# Tuning a minibinder against ribosomal protein S12

The target is 40S ribosomal protein S12 from Strombidinopsis acuminata, a component of the small ribosomal subunit. The site is mostly helical, with leucines and alanines bordered by charged side chains.

Target sequence: MADEDDEVEVAAPVEEEEVTDLMGAVKKVLKHALMVDGAIRGLHEVAKYVDAGKAQVVFLAESCNEPAYKKLVQALCLEKNVPLIDVPDNKSLGEWAGLCKIDKDGLPRKVVGASCVCVTDFGEEGQAYEYMMNYLGKS

Starting binder, 65 residues: DEEEIFEALIENFPDDPRLAVKILRAFFKQQGELSINSPQFRRFVRYFWERMGMTIEEIIEILQR

Structure prediction before any mutation:
């Protein structure tokens, strides 16, 4: 046998499952963005990037008890034509945006919630990215 | 209603008054006209802009864009 029994240059033979829902797509989009330092966290920083025209999409946690916060983010995104996707839980958004540490069991620890996250660079644009963009285009 | 918006701007942008005014402009452009005679607007000016060095002239210039 050659040195490499599986001399195929394709992606790894076992890939992540295709996403079938919006939140699964958001999670994987953020995973890819983190690989290229393309995820921005926190309202002030997100607002700066949206205002500068650098944000490609904004994620907003719905579990916020600050209705004015949501209105401000929505208004800014609408003025700058930046898509906005609601995420149900700020802890999940924080985890997906990398505001956590991973323990030895591969589970997140010390998760910090995030109310608002944006993406400036998607990195790898895979099936999850396409799912998300299709959702935004059909709206 | 307006009071909640001004309070959120002060809380989340205490050191960036120009960005806060741009967000305020975006909000009122889409929701209705800004009421500059309201007690909430006067509180916003007194607390946030006067203390952070932004003049009334600068605020109005941004809002008119």
């Amino acid at each position: 046998m050659a040195d490499e029994d599986d001399e195929v240059e394709v992606a790894a033979p076992v890939e992540e499952e295709e996403v079938t829902d919006l939140m699964g797509a958001v999670k994987k989009v953020l995973k890819h963005a983190l690989m290229v330092d393309g995820a921005i966290r926190g309202l002030h920083e997100v607002a700066k990037y949206v205002d500068a025209g650098k944000a490609q999409v904004v994620f907003l946690a719905e579990s916020c008890n600050e209705p004015a916060y949501k209105k401000l983010v929505q208004a800014l995104c609408l003025e700058k034509n930046v898509p906005l996707i609601d995420v149900p839980d700020n802890k999940s958004l924080g985890e997906w945006a990398g505001l956590c540490k991973i323990d030895k069991d591969g589970l997140p620890r010390k998760v910090v919630g995030a109310s608002c996250v944006c993406v400036t660079d998607f990195g790898e644009e895979g099936q999850a990215y396409e799912y998300m963009m299709n959702y935004l285009g059909k709206s | 209603d307006e009071e909640e918006i001004f309070e959120a701007l002060i809380e989340n942008f205490p050191d960036d008054p120009r960005l806060a005014v741009k967000i305020l402009r975006a909000f009122f452009k889409q929701q209705g006209e800004l009421s500059i005679n309201s007690p909430q607007f006067r509180r916003f000016v007194r607390y946030f802009w006067e203390r952070m060095g932004m003049t009334i002239e600068e605020i109005i210039e941004i809002l008119q864009r």

The binder's first two helices and their connecting loop face the target's L43 to D51 and E66 to E79. Every structure and binding outcome here is a prediction, with no measurements behind it. Each variant adds one mutation to the best design so far, called the working design.

## I to V at position 23

The binder's I23, in helix 2, rests against the target's L72 and L76. Introduced into the starting design, valine produces a predicted gain in binding, and this variant becomes the working design.

V23 keeps only L72. The binder's A26 now reaches L76 and F27 trades A75 for L72, while Q30 loses its hydrogen bond to the backbone of A75. The smaller side chain may let the helix settle more comfortably.

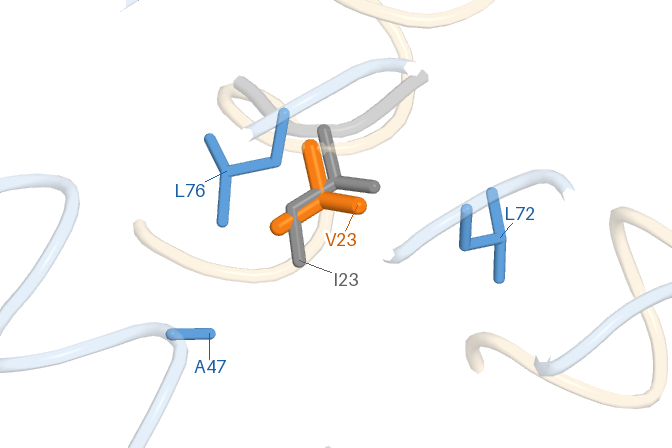
I to V at position 23, with the old side chain gray, the new one orange and the target's A47, L72 and L76 blue. Throughout, dashed lines are the polar contacts of just the one model drawn; the text follows the consensus of the predictions, so the two can differ.

## A to V at position 8

In helix 1, the binder's A8 only grazes the target's A68 and L72. With valine here, predicted affinity goes up, and the mutation stays.

V8 nestles against the target's Y69 and L72, probably filling hydrophobic space that alanine leaves open.

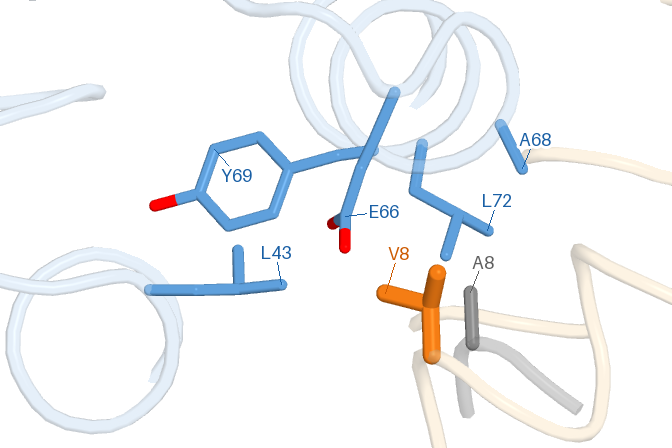
A to V at position 8, beside the target's L43, E66, A68, Y69 and L72.

## D to R at position 16

The binder's loop residue D16 leans on the target's H44 and hydrogen-bonds to it. My read on the prediction for arginine: probably a large loss in affinity.

R16 still touches H44, but the hydrogen bond is gone. A short acceptor seems to suit this histidine better than a long, positive donor. D16 stays.

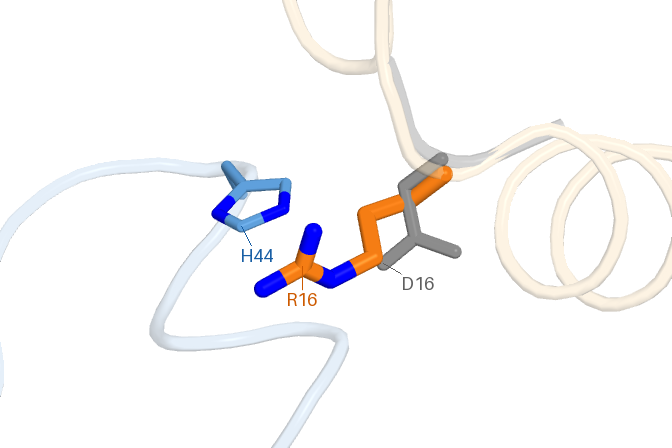
D to R at position 16, beside the target's H44.

## Q to E at position 40

The binder's Q40, in helix 3, has no lasting contact with the target. Versus the working design, the glutamate variant is predicted to bind about equally well.

E40 makes no steady contact either, which likely explains why the added charge matters little. The working design keeps Q40.

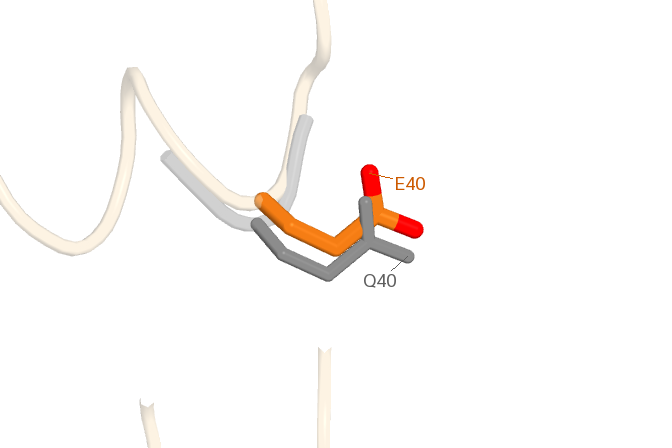
Q to E at position 40, with no target residue close enough to draw.

## K to H at position 22

In helix 2, the binder's K22 lies against the target's D51 and forms a salt bridge with it. With histidine in place, the binder is predicted to underperform the working design.

H22 merely brushes D51. Shorter and mostly uncharged, histidine probably cannot sustain the pairing, so K22 stays.

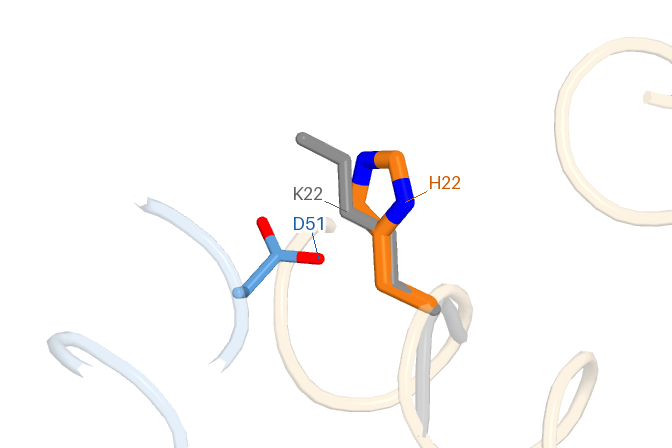
K to H at position 22, beside the target's D51.

## L to E at position 19

The binder's L19, in helix 2, sits against the target's A47, K48 and D51. Introduced into the working design, glutamate produces a large loss in predicted binding and is dropped.

This variant cannot be placed reliably on the target, so its contacts are unknown. Putting an acid in a snug spot near D51 is plausibly costly, even with K48 nearby.

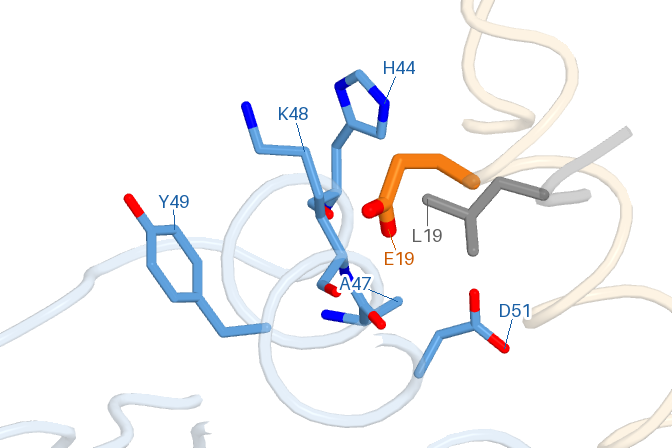
L to E at position 19, with the variant laid onto the earlier design's pose beside the target's H44, A47, K48, Y49 and D51.

## I to E at position 5

In helix 1, the binder's I5 covers the target's A68 and L72. Under a mutation to glutamate, predicted affinity falls steeply, so I5 stays.

E5 touches the same residues, presumably forcing a charge against nonpolar surface. The binder's E11 is no longer close to the target's like-charged E66, but any relief is evidently outweighed.

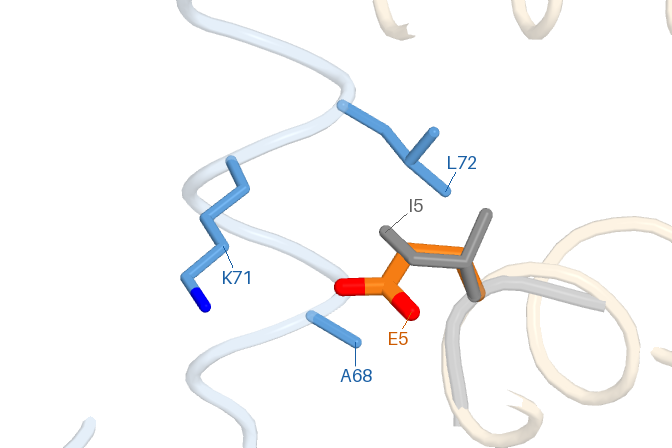
I to E at position 5, beside the target's A68, K71 and L72.

## L to F at position 19

This variant puts an aromatic ring where the binder's L19 meets the target's A47, K48 and D51. My read on the prediction: probably much weaker binding.

F19 keeps those neighbors, but the binder's D16 no longer nestles against H44, and its R25 loses a salt bridge to the target's E79. The ring may be too bulky, disturbing the fit on either side. L19 stays.

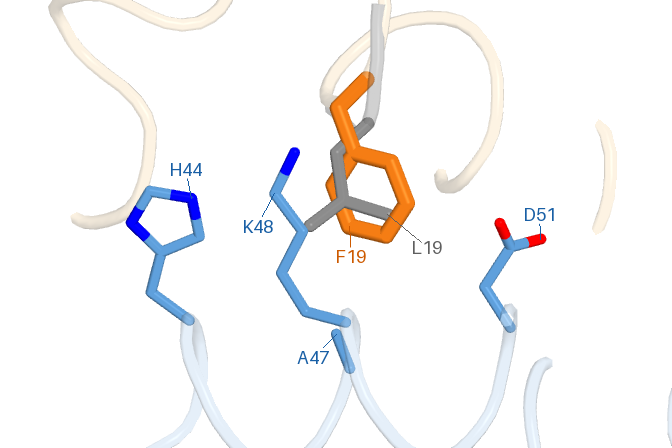
L to F at position 19, beside the target's H44, A47, K48 and D51.

## I to L at position 5

Here the binder's I5, over the target's A68 and L72, becomes its isomer leucine. Versus the working design, this is predicted to be the weaker binder, and it is set aside.

L5 has the same partners, so the contacts don't explain the loss. Isoleucine's branching near the backbone may simply fit better.

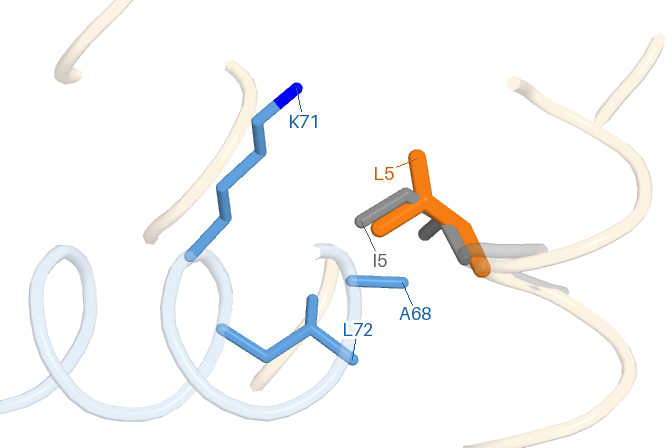
I to L at position 5, beside the target's A68, K71 and L72.

## A to F at position 26

The binder's A26, in helix 2, tucks against the target's A75, L76 and E79. With phenylalanine in place, the binder trails the working design in the prediction, so A26 stays.

F26 keeps L76 and E79 but exchanges A75 for K80. The binder's K29 comes to rest on E79, while R25 loses its salt bridge there. The ring probably crowds a spot sized for alanine.

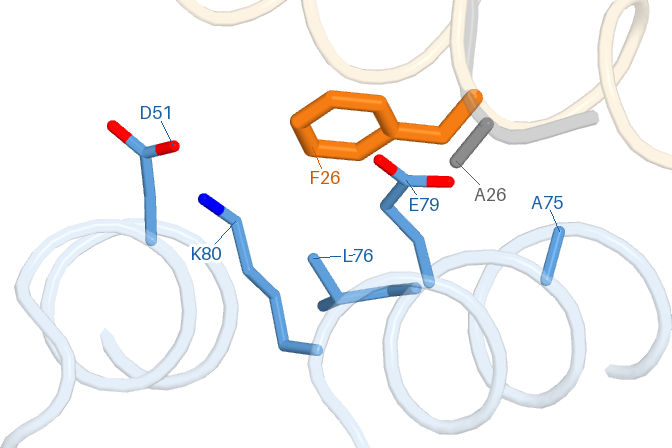
A to F at position 26, beside the target's D51, A75, L76, E79 and K80.

## I to F at position 5

Phenylalanine offers more hydrophobic surface than the binder's I5 presents to the target's A68 and L72. Introduced into the working design, it produces a predicted loss in binding and is not kept.

F5 adds the target's K71 to those partners, and the binder's F27 regains A75. Shape appears to count for more here than extra contact.

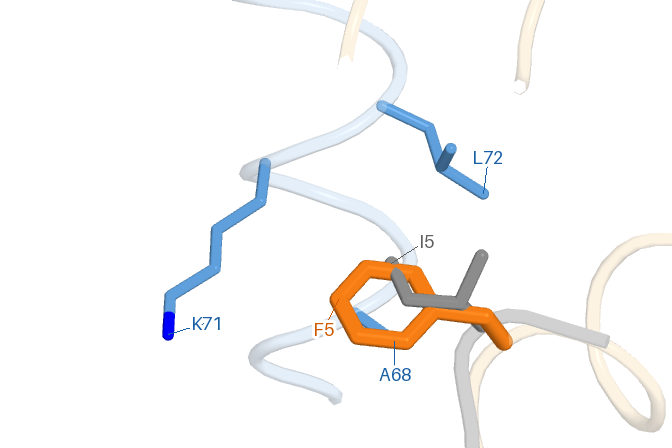
I to F at position 5, beside the target's A68, K71 and L72.

## E to R at position 11

In helix 1, the binder's E11 sits near the target's E66, negative beside negative. With arginine, predicted affinity goes up, and this variant becomes the working design.

R11 forms a salt bridge with E66, likely turning repulsion into attraction.

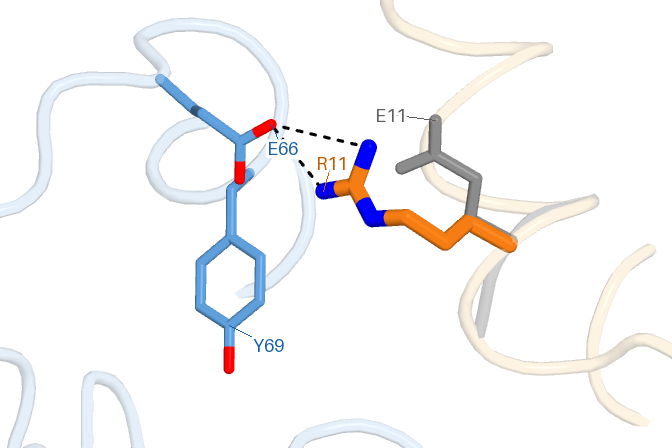
E to R at position 11, beside the target's E66 and Y69.

## D to G at position 15

The binder's loop residue D15 makes no steady contact with the target. My read on the prediction for glycine: probably a loss in affinity, so D15 stays.

G15 is also out of contact, and the binder's V8 picks up the target's A68. Neither explains the loss, though glycine might loosen the loop carrying F13 and D16.

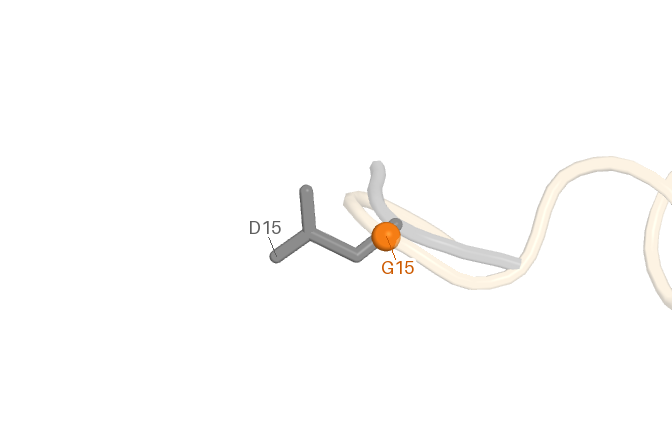
D to G at position 15, with no target residue close enough to draw.

## I to E at position 5, with R11 present

Glutamate again replaces the binder's I5 over the target's A68 and L72, now in a design carrying R11. Versus the working design, this variant is predicted to bind more weakly and is dropped.

E5 retains both neighbors. The loss is milder than before, but a charge still seems ill-suited to this patch.

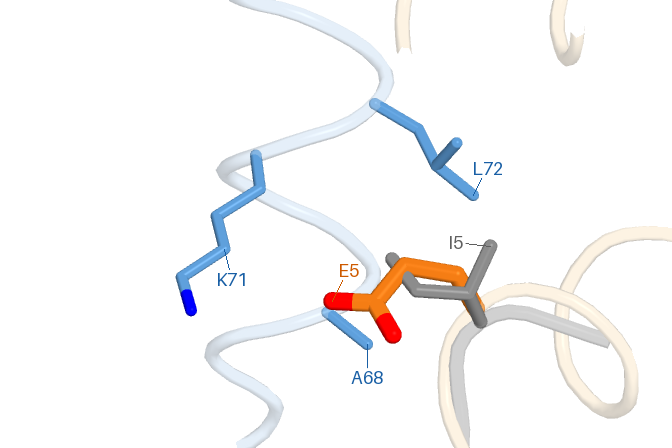
I to E at position 5, beside the target's A68, K71 and L72.

## E to R at position 4

The binder's E4, in helix 1, just skims the target's P67 and A68. With arginine in place, the binder is predicted to underperform the working design, so E4 stays.

R4 forms a salt bridge with the target's E66, which the binder's V8 now touches too, but R11 loses its own bridge. The arginines appear to compete for one partner.

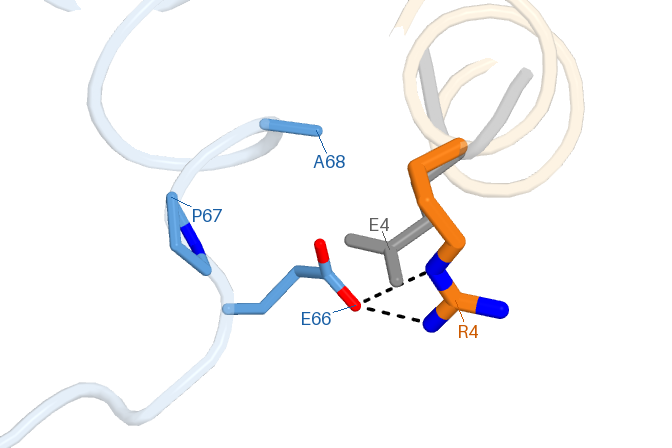
E to R at position 4, beside the target's E66, P67 and A68.

## I to P at position 36

The binder's I36 lies in a loop, without lasting target contact. Introduced into the working design, proline produces a predicted loss in binding and is not kept.

P36 makes no steady contact either, while the binder's V8 gains the target's A68. The contacts leave the loss unexplained, though proline could strain the loop.

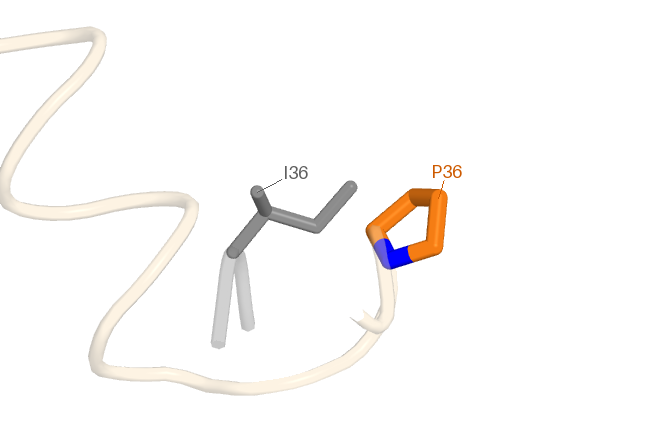
I to P at position 36, with the old binder laid onto the new pose and no target residue close enough to draw.

## The final design and what the target wants

The best design carries I to V at position 23, A to V at position 8 and E to R at position 11. It is predicted to bind far better than the start, with a confidently modelled interface.

Final sequence: DEEEIFEVLIRNFPDDPRLAVKVLRAFFKQQGELSINSPQFRRFVRYFWERMGMTIEEIIEILQR

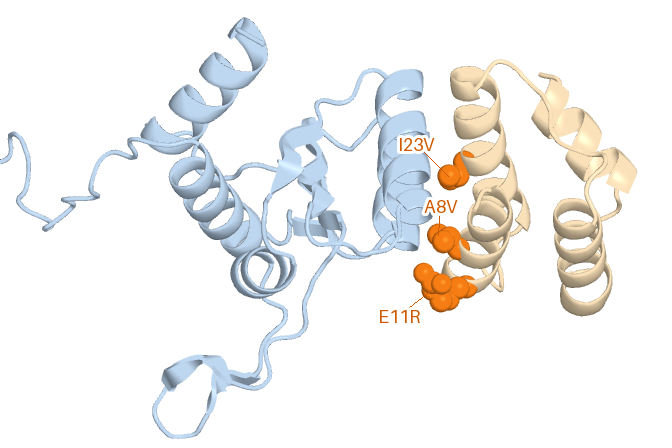
The final complex, with the target pale blue, the binder pale orange and side chains that differ from the start as orange spheres.

The predictions favor a closely fitted hydrophobic center around the target's L72, supplied by the binder's I5, V8, L9, V23 and F27. Valine is preferred to alanine at position 8 and to isoleucine at 23, while isoleucine beats every replacement tried at 5. Nearby, the binder's L19 suits the target's A47, K48 and D51, and its small A26 suits A75, L76 and E79. The binder's N12 and F13 cover the target's L43, and Q30 meets A75 and L78, though these and L9 and F27 go untested.

Around that center, the predictions favor matched polar partners: the binder's R11 for the target's E66, D16 for H44 and K22 for D51. The binder's R25 and K29 also bridge to E79 in the final model. The predictions argue against acids at binder positions 5 and 19, phenylalanine at 5, 19 or 26, and a second arginine competing for the target's E66. They also disfavor glycine at 15 and proline at 36, although those binder loop positions make no steady contact with the target.